The target was a pyridoxamine 5'-phosphate oxidase N-terminal domain-containing protein from an unclassified Chloroflexota bacterium, represented by this sequence: MCGWLKSLTCVLATRNKFNHYLKRKAIMIEPIRTFLETPRVAYLSSIDLRGYPHTVPVWFAVDGDDLIFSTAKSRTRVKHVLVNSKGAVTIGGNMGDPEGYLIQGDFKIDEDPTKALRNKVITRYISGEALEQFLTRMAHEERLIIRLTPTKVIRVR

The starting design was a helical minibinder of 82 residues: MSEEELERKLNRLELEFNKYLYALNQAAQQLAAVKAALGEEAGARSPEGKALQAKMRESKAQMNEYSRQMDEVEAQLRKVRQ

The predicted pose of the binder on its target:
Amino acid sequence: MCGWLKSLTCVLATRNKFNHYLKRKAIMIEPIRTFLETPRVAYLSSIDLRGYPHTVPVWFAVDGDDLIFSTAKSRTRVKHVLVNSKGAVTIGGNMGDPEGYLIQGDFKIDEDPTKALRNKVITRYISGEALEQFLTRMAHEERLIIRLTPTKVIRVR
Amino acid sequence: MSEEELERKLNRLELEFNKYLYALNQAAQQLAAVKAALGEEAGARSPEGKALQAKMRESKAQMNEYSRQMDEVEAQLRKVRQ
Repeated sequence: MCGWLKSLTCVLATRNKFNHYLKRKAIMIEPIRTFLETPRVAYLSSIDLRGYPHTVPVWFAVDGDDLIFSTAKSRTRVKHVLVNSKGAVTIGGNMGDPEGYLIQGDFKIDEDPTKALRNKVITRYISGEALEQFLTRMAHEERLIIRLTPTKVIRVR
Repeated sequence: MSEEELERKLNRLELEFNKYLYALNQAAQQLAAVKAALGEEAGARSPEGKALQAKMRESKAQMNEYSRQMDEVEAQLRKVRQ
């Protein structure tokens, strides 16, 4: 117990607990946050109903410490995520891109009633008249957010 | 059509929709650059500006058609999944 005395042993013990706290609260994407600012295509992998990977190109955004993906409720990837939350995304590493990362984690489905999360994703990639046309398409659909909470980030290129 | 066949068709239609979405986005950016270089009116009336506007109209028309077809497939998917 570190009462009134500020001994070296007490200081080191307190710093060690603080360091363990920071490790347990580590934000997995923090080292690559600048890389994630570029609106690259992400390759989202979910586990299909037979246990195989199902990998598709998607747009993404960072939301807090997570990655988010906008999708129509009708899409196959939604069905996979509802049954098995484990998955991954690979971003970067295409020809001519010297960096690429595998981000593993847990998926969940978010409702997006204000459409703020979907707009956060799509405005990274398109603007102006293209954005207006895409918004028109999305108004025809029930849409969801797939949220990936990262548990591991691996540089793979 | 089976659920799996409908899912594959929906995927193909979305790829076509996205192709024209990208074309529209690029043409709009290029048109903005032409207008920045030449001025709003002169850029829009230039041969390059007119060609870009035509590309934008065609891309929008294609997106509308693929969106209509996607609606049809999504309706069929809802029925099969009931």

The site combined a basic patch on the target, around Arg75 and Lys79, with a stretch from Ile126 to Arg137 that mixed nonpolar and polar side chains. The binder's first helix ran across both, while its third helix presented Ser67, Met70, Asp71 and Glu74 to target Arg137. All structures were models, and computation, not experiment, decided whether a swap strengthened binding, weakened it or left it alone. Each mutant was compared with the parent sequence, the best design up to that point.

The first mutant combined N11S and D71T, and its predicted affinity fell. Binder Asn11 had hydrogen-bonded to target Arg75, whereas serine found no lasting partner in this model. Binder Asp71 had formed a salt bridge with target Arg137 and engaged His140 beside it; neutral threonine kept only a hydrogen bond to the arginine. Either loss could have contributed.

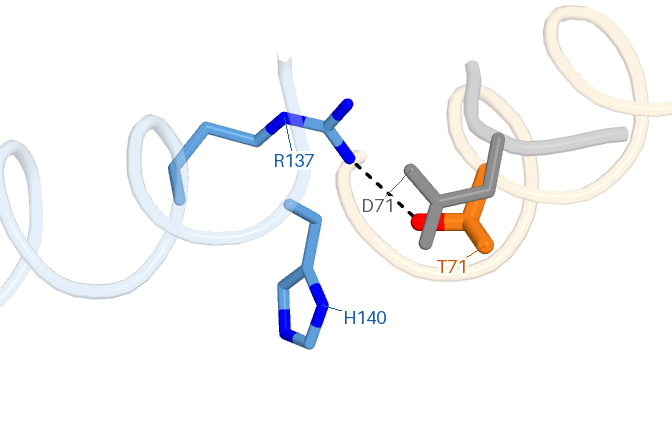
D71T beside target Arg137 and His140, with the old side chain in gray, the new one in orange and target residues in blue. Only one of the repeated predictions is pictured each time, with dashes for its possible hydrogen bonds; the description keeps to bonds found in a majority of the models.

With L24M, M70I and D71T, predicted affinity fell sharply. In the first helix, Met24 traded the leucine's contact with target Gln133 for one with Glu129. In the third, branched Ile70 hardly reached target Arg137, against which methionine had lain, and Thr71 disengaged. The arginine was left less well enclosed, a plausible part of the cost.

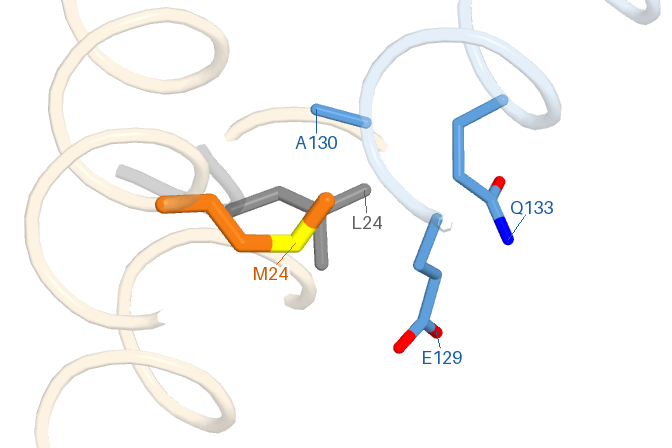
L24M with target Glu129, Ala130 and Gln133.

L15H, Y22I and N25S together lowered predicted affinity. Binder His15 gained contact with target Pro57, and Ile22 rested against target Trp59 as the tyrosine had. Ser25 preserved the hydrogen bond to the backbone of target Ser127 but no longer reached Ala130. Gains and losses elsewhere were also mixed, so the contacts offered no clear explanation.

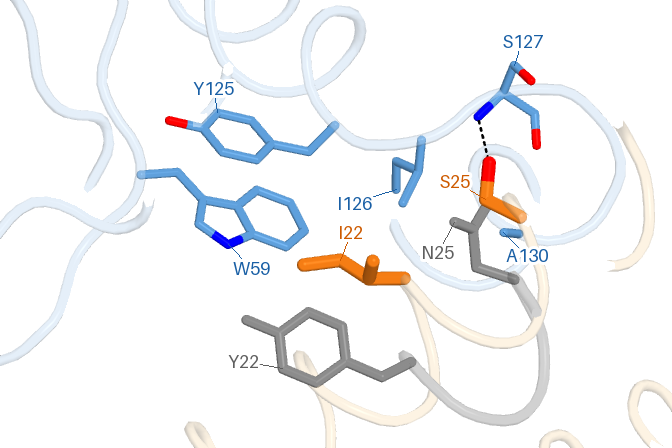
N25S and Y22I near target Trp59, Ile126, Ser127 and Ala130.

A large fall in predicted affinity followed L10M and S67P. Binder Leu10 had lain against target Arg75, which methionine only grazed. Ser67 had hydrogen-bonded to target Arg137, partly through backbone atoms, and proline lost these bonds. Lacking both a hydroxyl and an amide hydrogen, proline may also have strained the third helix.

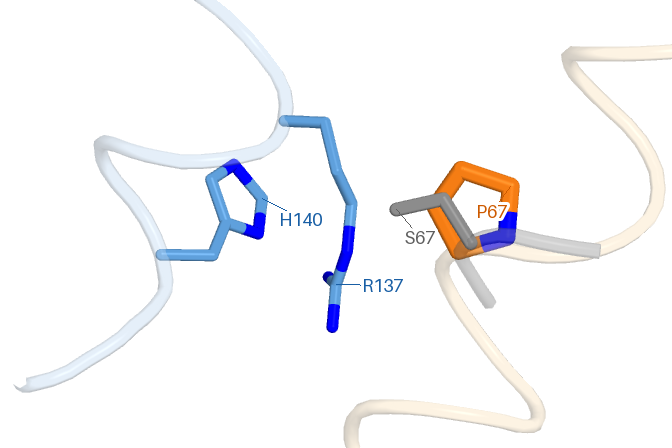
S67P beside target Arg137 and His140.

The mutant carrying E14R, L21P and D71L also fell far in predicted affinity, and its pose shifted. Binder Arg14 paired with target Glu141 but put a positive charge beside Arg75, the glutamate's former partner. Pro21, a likely helix breaker, kept target Phe134 but lost Ile126 and Ala130, while Leu71 gave up the bridge to target Arg137. The binder's salt bridges to target Lys79 disappeared too.

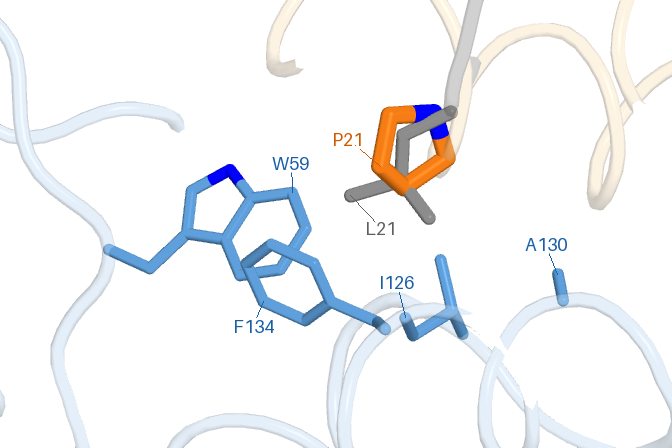
L21P among target Trp59, Ile126, Ala130 and Phe134.

Predicted affinity fell steeply with N11H, L24M and M70F. Binder His11 did not reproduce the hydrogen bond to target Arg75, and Met24 again moved from target Gln133 toward Glu129. Phe70 merely brushed target Arg137 and its neighbors, suggesting that a rigid ring followed the arginine less well than flexible methionine.

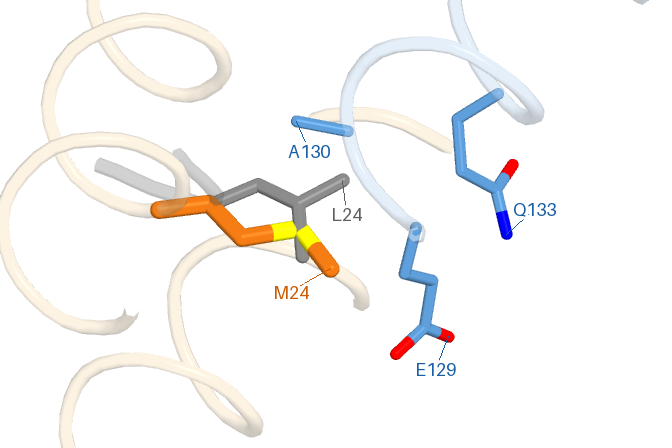
L24M near target Glu129, Ala130 and Gln133.

E7Y, L10W and L24W brought a large fall in predicted affinity, and the binder could not be placed reliably. The swaps removed the glutamate paired with target Lys79 and put bulky rings where leucines had met target Arg75, Ala130 and Gln133. Crowding was a reasonable guess, but no new contacts could be trusted.

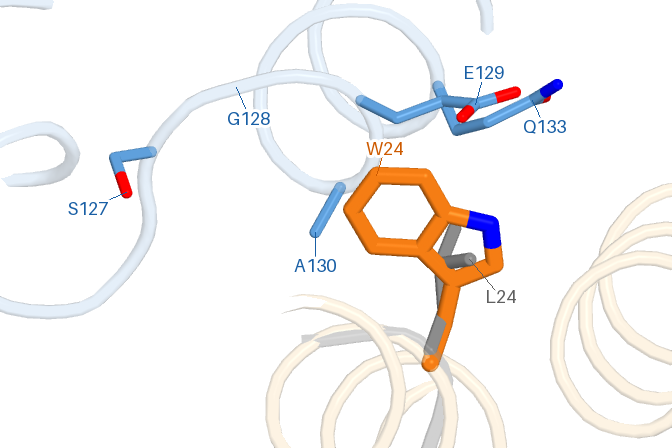
L24W near target Glu129, Ala130 and Gln133, with the mutant laid onto the parent's pose.

For E7D, F17W and E74Q, predicted affinity fell. Binder Asp7, shorter than glutamate, lost the salt bridge to target Lys79. Trp17 retained the phenylalanine's contacts with target Phe134 and Arg137 and added Gln133. Gln74 relieved a like-charge approach to target Glu141 but reduced the bridge with Arg137 to a hydrogen bond. The weakened charge pairing may have outweighed the added surface.

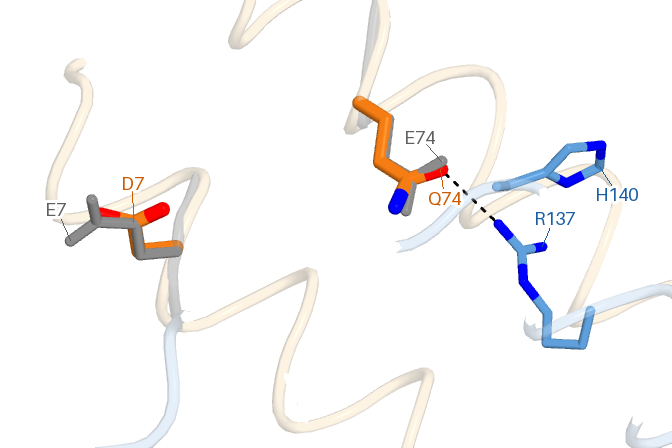
E74Q and E7D, with target Arg137 and His140 drawn and the old binder laid onto the new pose.

Combining N11A, S67N and R81M lowered predicted affinity greatly. Binder Ala11 had no polar side chain to offer target Arg75, and Met81 lost the arginine's hydrogen bond to the backbone of target Ser74. Asn67, although polar, scarcely met target Arg137, hinting that serine's size and geometry mattered there.

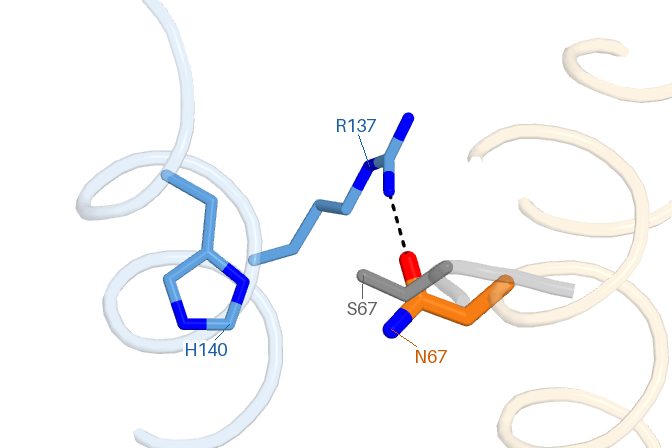
S67N next to target Arg137 and His140.

L10F, M56F and R81V likewise produced a steep fall in predicted affinity. Binder Phe10 left target Arg75, and Phe56 kept little of the methionine's contact with target Glu129. Val81 could not bond to the backbone of target Ser74. Neither larger ring made up for the contact it replaced.

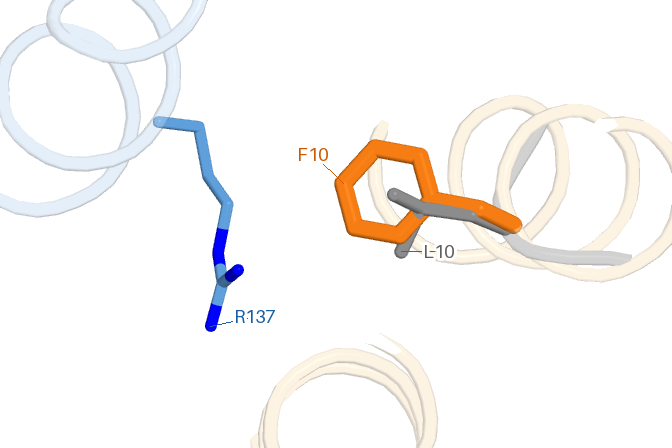
L10F and target Arg137, with the old binder laid onto the new pose.

With L21A, N25S and A28Q, predicted affinity rose. Binder Ala21 gave up target Ala130 but still met Ile126 and Phe134. Ser25 kept the bond to the backbone of target Ser127 and added one to its side chain. Gln28 reached target Glu129, which alanine had not, and hydrogen-bonded to its backbone. Farther along the helix, Leu15 and Asn18 settled against target Pro57 and Trp59. Smaller side chains may have let the helix seat differently, though N25S had earlier accompanied a fall and no swap could be credited alone. This mutant became the parent sequence.

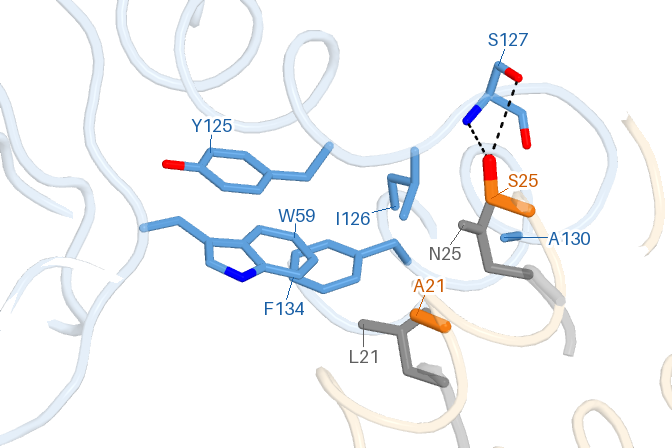
N25S and L21A near target Ile126, Ser127, Ala130 and Phe134.

On that background, L24V, M63N and D71H lowered predicted affinity. Shorter Val24 kept target Ala130 but lost Glu129, and Asn63 largely withdrew from target Gln133. His71 lay against target Arg137 and His140 without a salt bridge. The binder's newly gained hydrogen bonds from Ser25 and Gln28 also vanished, suggesting that they depended on the surrounding packing.

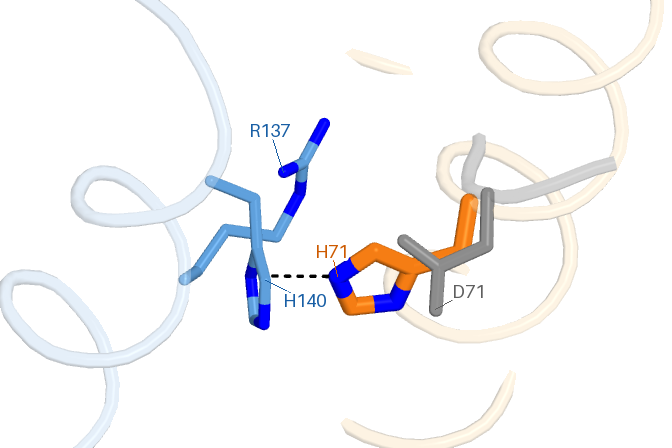
D71H beside target Arg137 and His140.

Predicted affinity also fell with E3Q, M63L and R81L. Neutralizing binder Glu3 removed its salt bridge with target Lys79, and Leu81 lost the bond to the backbone of target Ser74. Leu63 only skimmed target Gln133, so nonpolar character alone apparently did not replace methionine's reach.

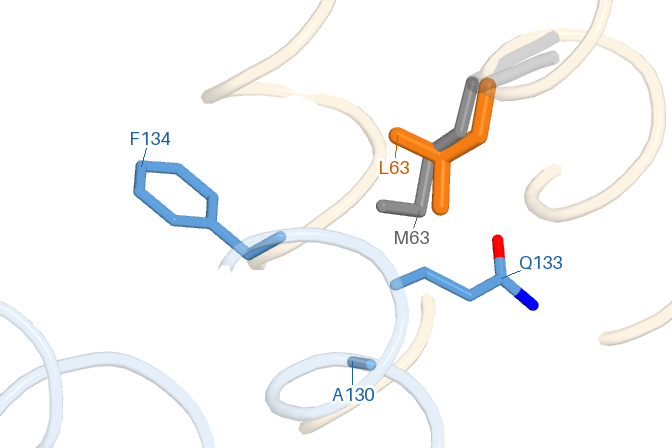
M63L near target Ala130, Gln133 and Phe134.

L15W and D71K left predicted affinity essentially unchanged. Where leucine had met only target Pro57, binder Trp15 spread across Val41, Pro57, Val58 and Trp59, a nonpolar surface suited to a broad ring. Lys71 lost the salt bridge to target Arg137. Either a gain offset a loss or neither swap mattered much, and the parent sequence was kept.

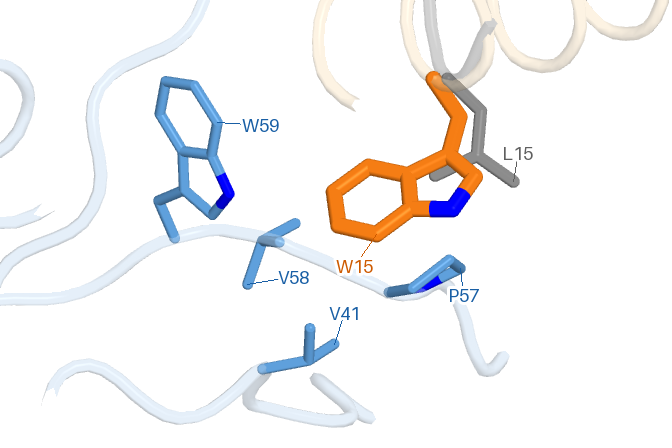
L15W against target Val41, Pro57, Val58 and Trp59.

The pair A21M and N64T lowered predicted affinity. Binder Met21 added target Trp59 to the alanine's contacts, while position 64 stayed at the margin of target Gln133. However, binder Leu15 and Asn18 lost their contacts with target Pro57 and Trp59, consistent with a longer side chain at 21 undoing the helix's new seating.

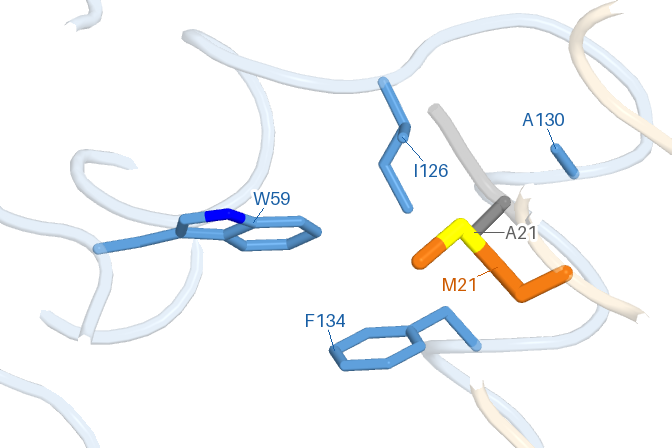
A21M among target Trp59, Ile126, Ala130 and Phe134.

L24F, Q28N and E74N sent predicted affinity far down. Binder Phe24 met target Glu129 and Ala130, as leucine had, but Asn28 was apparently too short to reach Glu129. Asn74 lost the salt bridge to target Arg137. Hydrogen bonds from binder Ser25 and Gln29 to target Ser127 were lost as well.

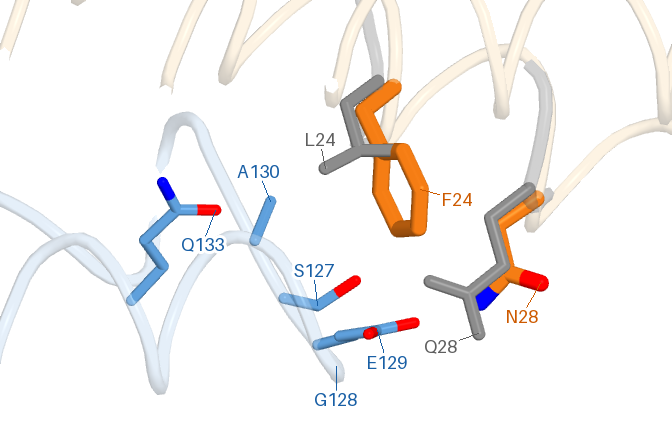
L24F and Q28N near target Ser127, Glu129, Ala130 and Gln133.

R8M and N11S raised predicted affinity. Binder Arg8 had made no lasting contact, whereas Met8 lay against Val56 in a target strand. Ser11 also met that valine and kept a hydrogen bond to target Arg75, though not to Arg77, and binder Glu7 gained a salt bridge with Arg75. Covering a nonpolar residue while removing positive charge near a basic patch plausibly helped. Since N11S had also appeared in a weaker mutant, its value probably depended on context. Both swaps entered the parent sequence.

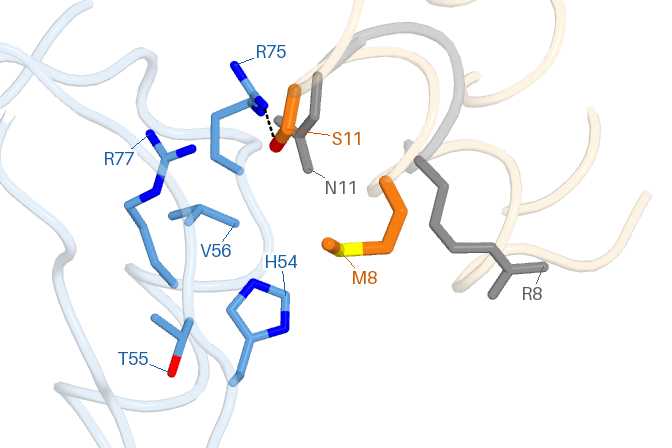
N11S and R8M near target Val56, Arg75 and Arg77.

With L10E and S11W, predicted affinity fell sharply. Binder Glu10 kept the leucine's contact with target Arg75, added a salt bridge to it and hydrogen-bonded to target Ser74. Trp11 still met target Val56 but lost the bond to Arg75. Binder Met8 left the valine and Glu7 lost its bridge to Arg75, so the swaps seemed to displace more useful interactions than they added.

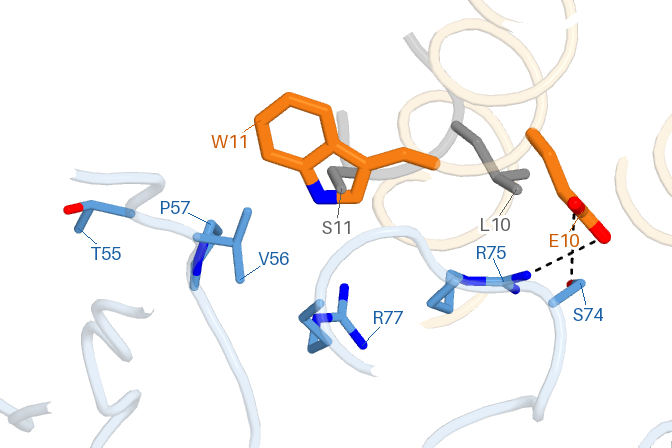
S11W and L10E near target Val56, Ser74, Arg75 and Arg77.

The best design overall carried R8M, N11S, L21A, N25S and A28Q. Its predicted affinity was far above that of the starting design, and its interface was modelled with confidence: MSEEELEMKLSRLELEFNKYAYALSQAQQQLAAVKAALGEEAGARSPEGKALQAKMRESKAQMNEYSRQMDEVEAQLRKVRQ

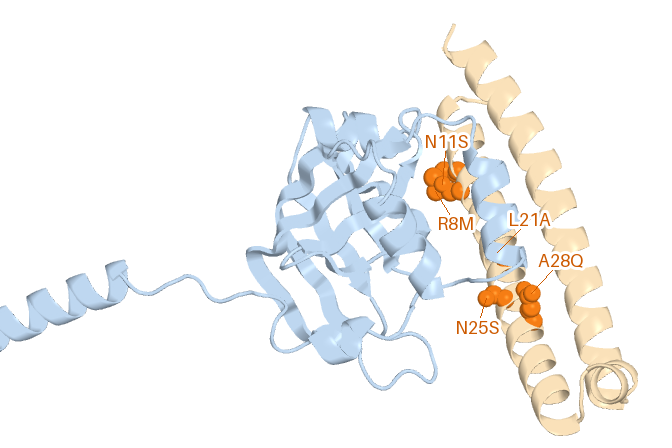
The final complex, with the target in pale blue, the binder in pale orange and side chains that differ from the start as orange spheres.

Because swaps always came in groups, preferences at single positions remained inferences. At the target's basic patch, the predictions favored glutamates at binder positions 3, 7 and 14, leucine at 10, and Arg81 bonding to the backbone of target Ser74. Nonpolar Met8 and small Ser11 together suited target Val56. Against the target stretch from Ile126 to Phe134, the favored binder residues were aromatic Phe17, small Ala21 and Ser25, Leu24, and the longer Gln28 and Met63. Target Arg137 was best served by binder Ser67, flexible Met70 and acidic Glu74, with Asp71 retained but less clearly required.

The predictions disfavored proline within the helices, bulky rings at binder positions 10, 11, 24 and 70, and shortening or neutralizing the glutamates that paired with the target's basic residues. Position 15 appeared to have room for a large ring, without a demonstrated gain. Overall, they favored side chains sized to let the first helix lie along the target while its charge pairs and backbone hydrogen bonds stayed intact.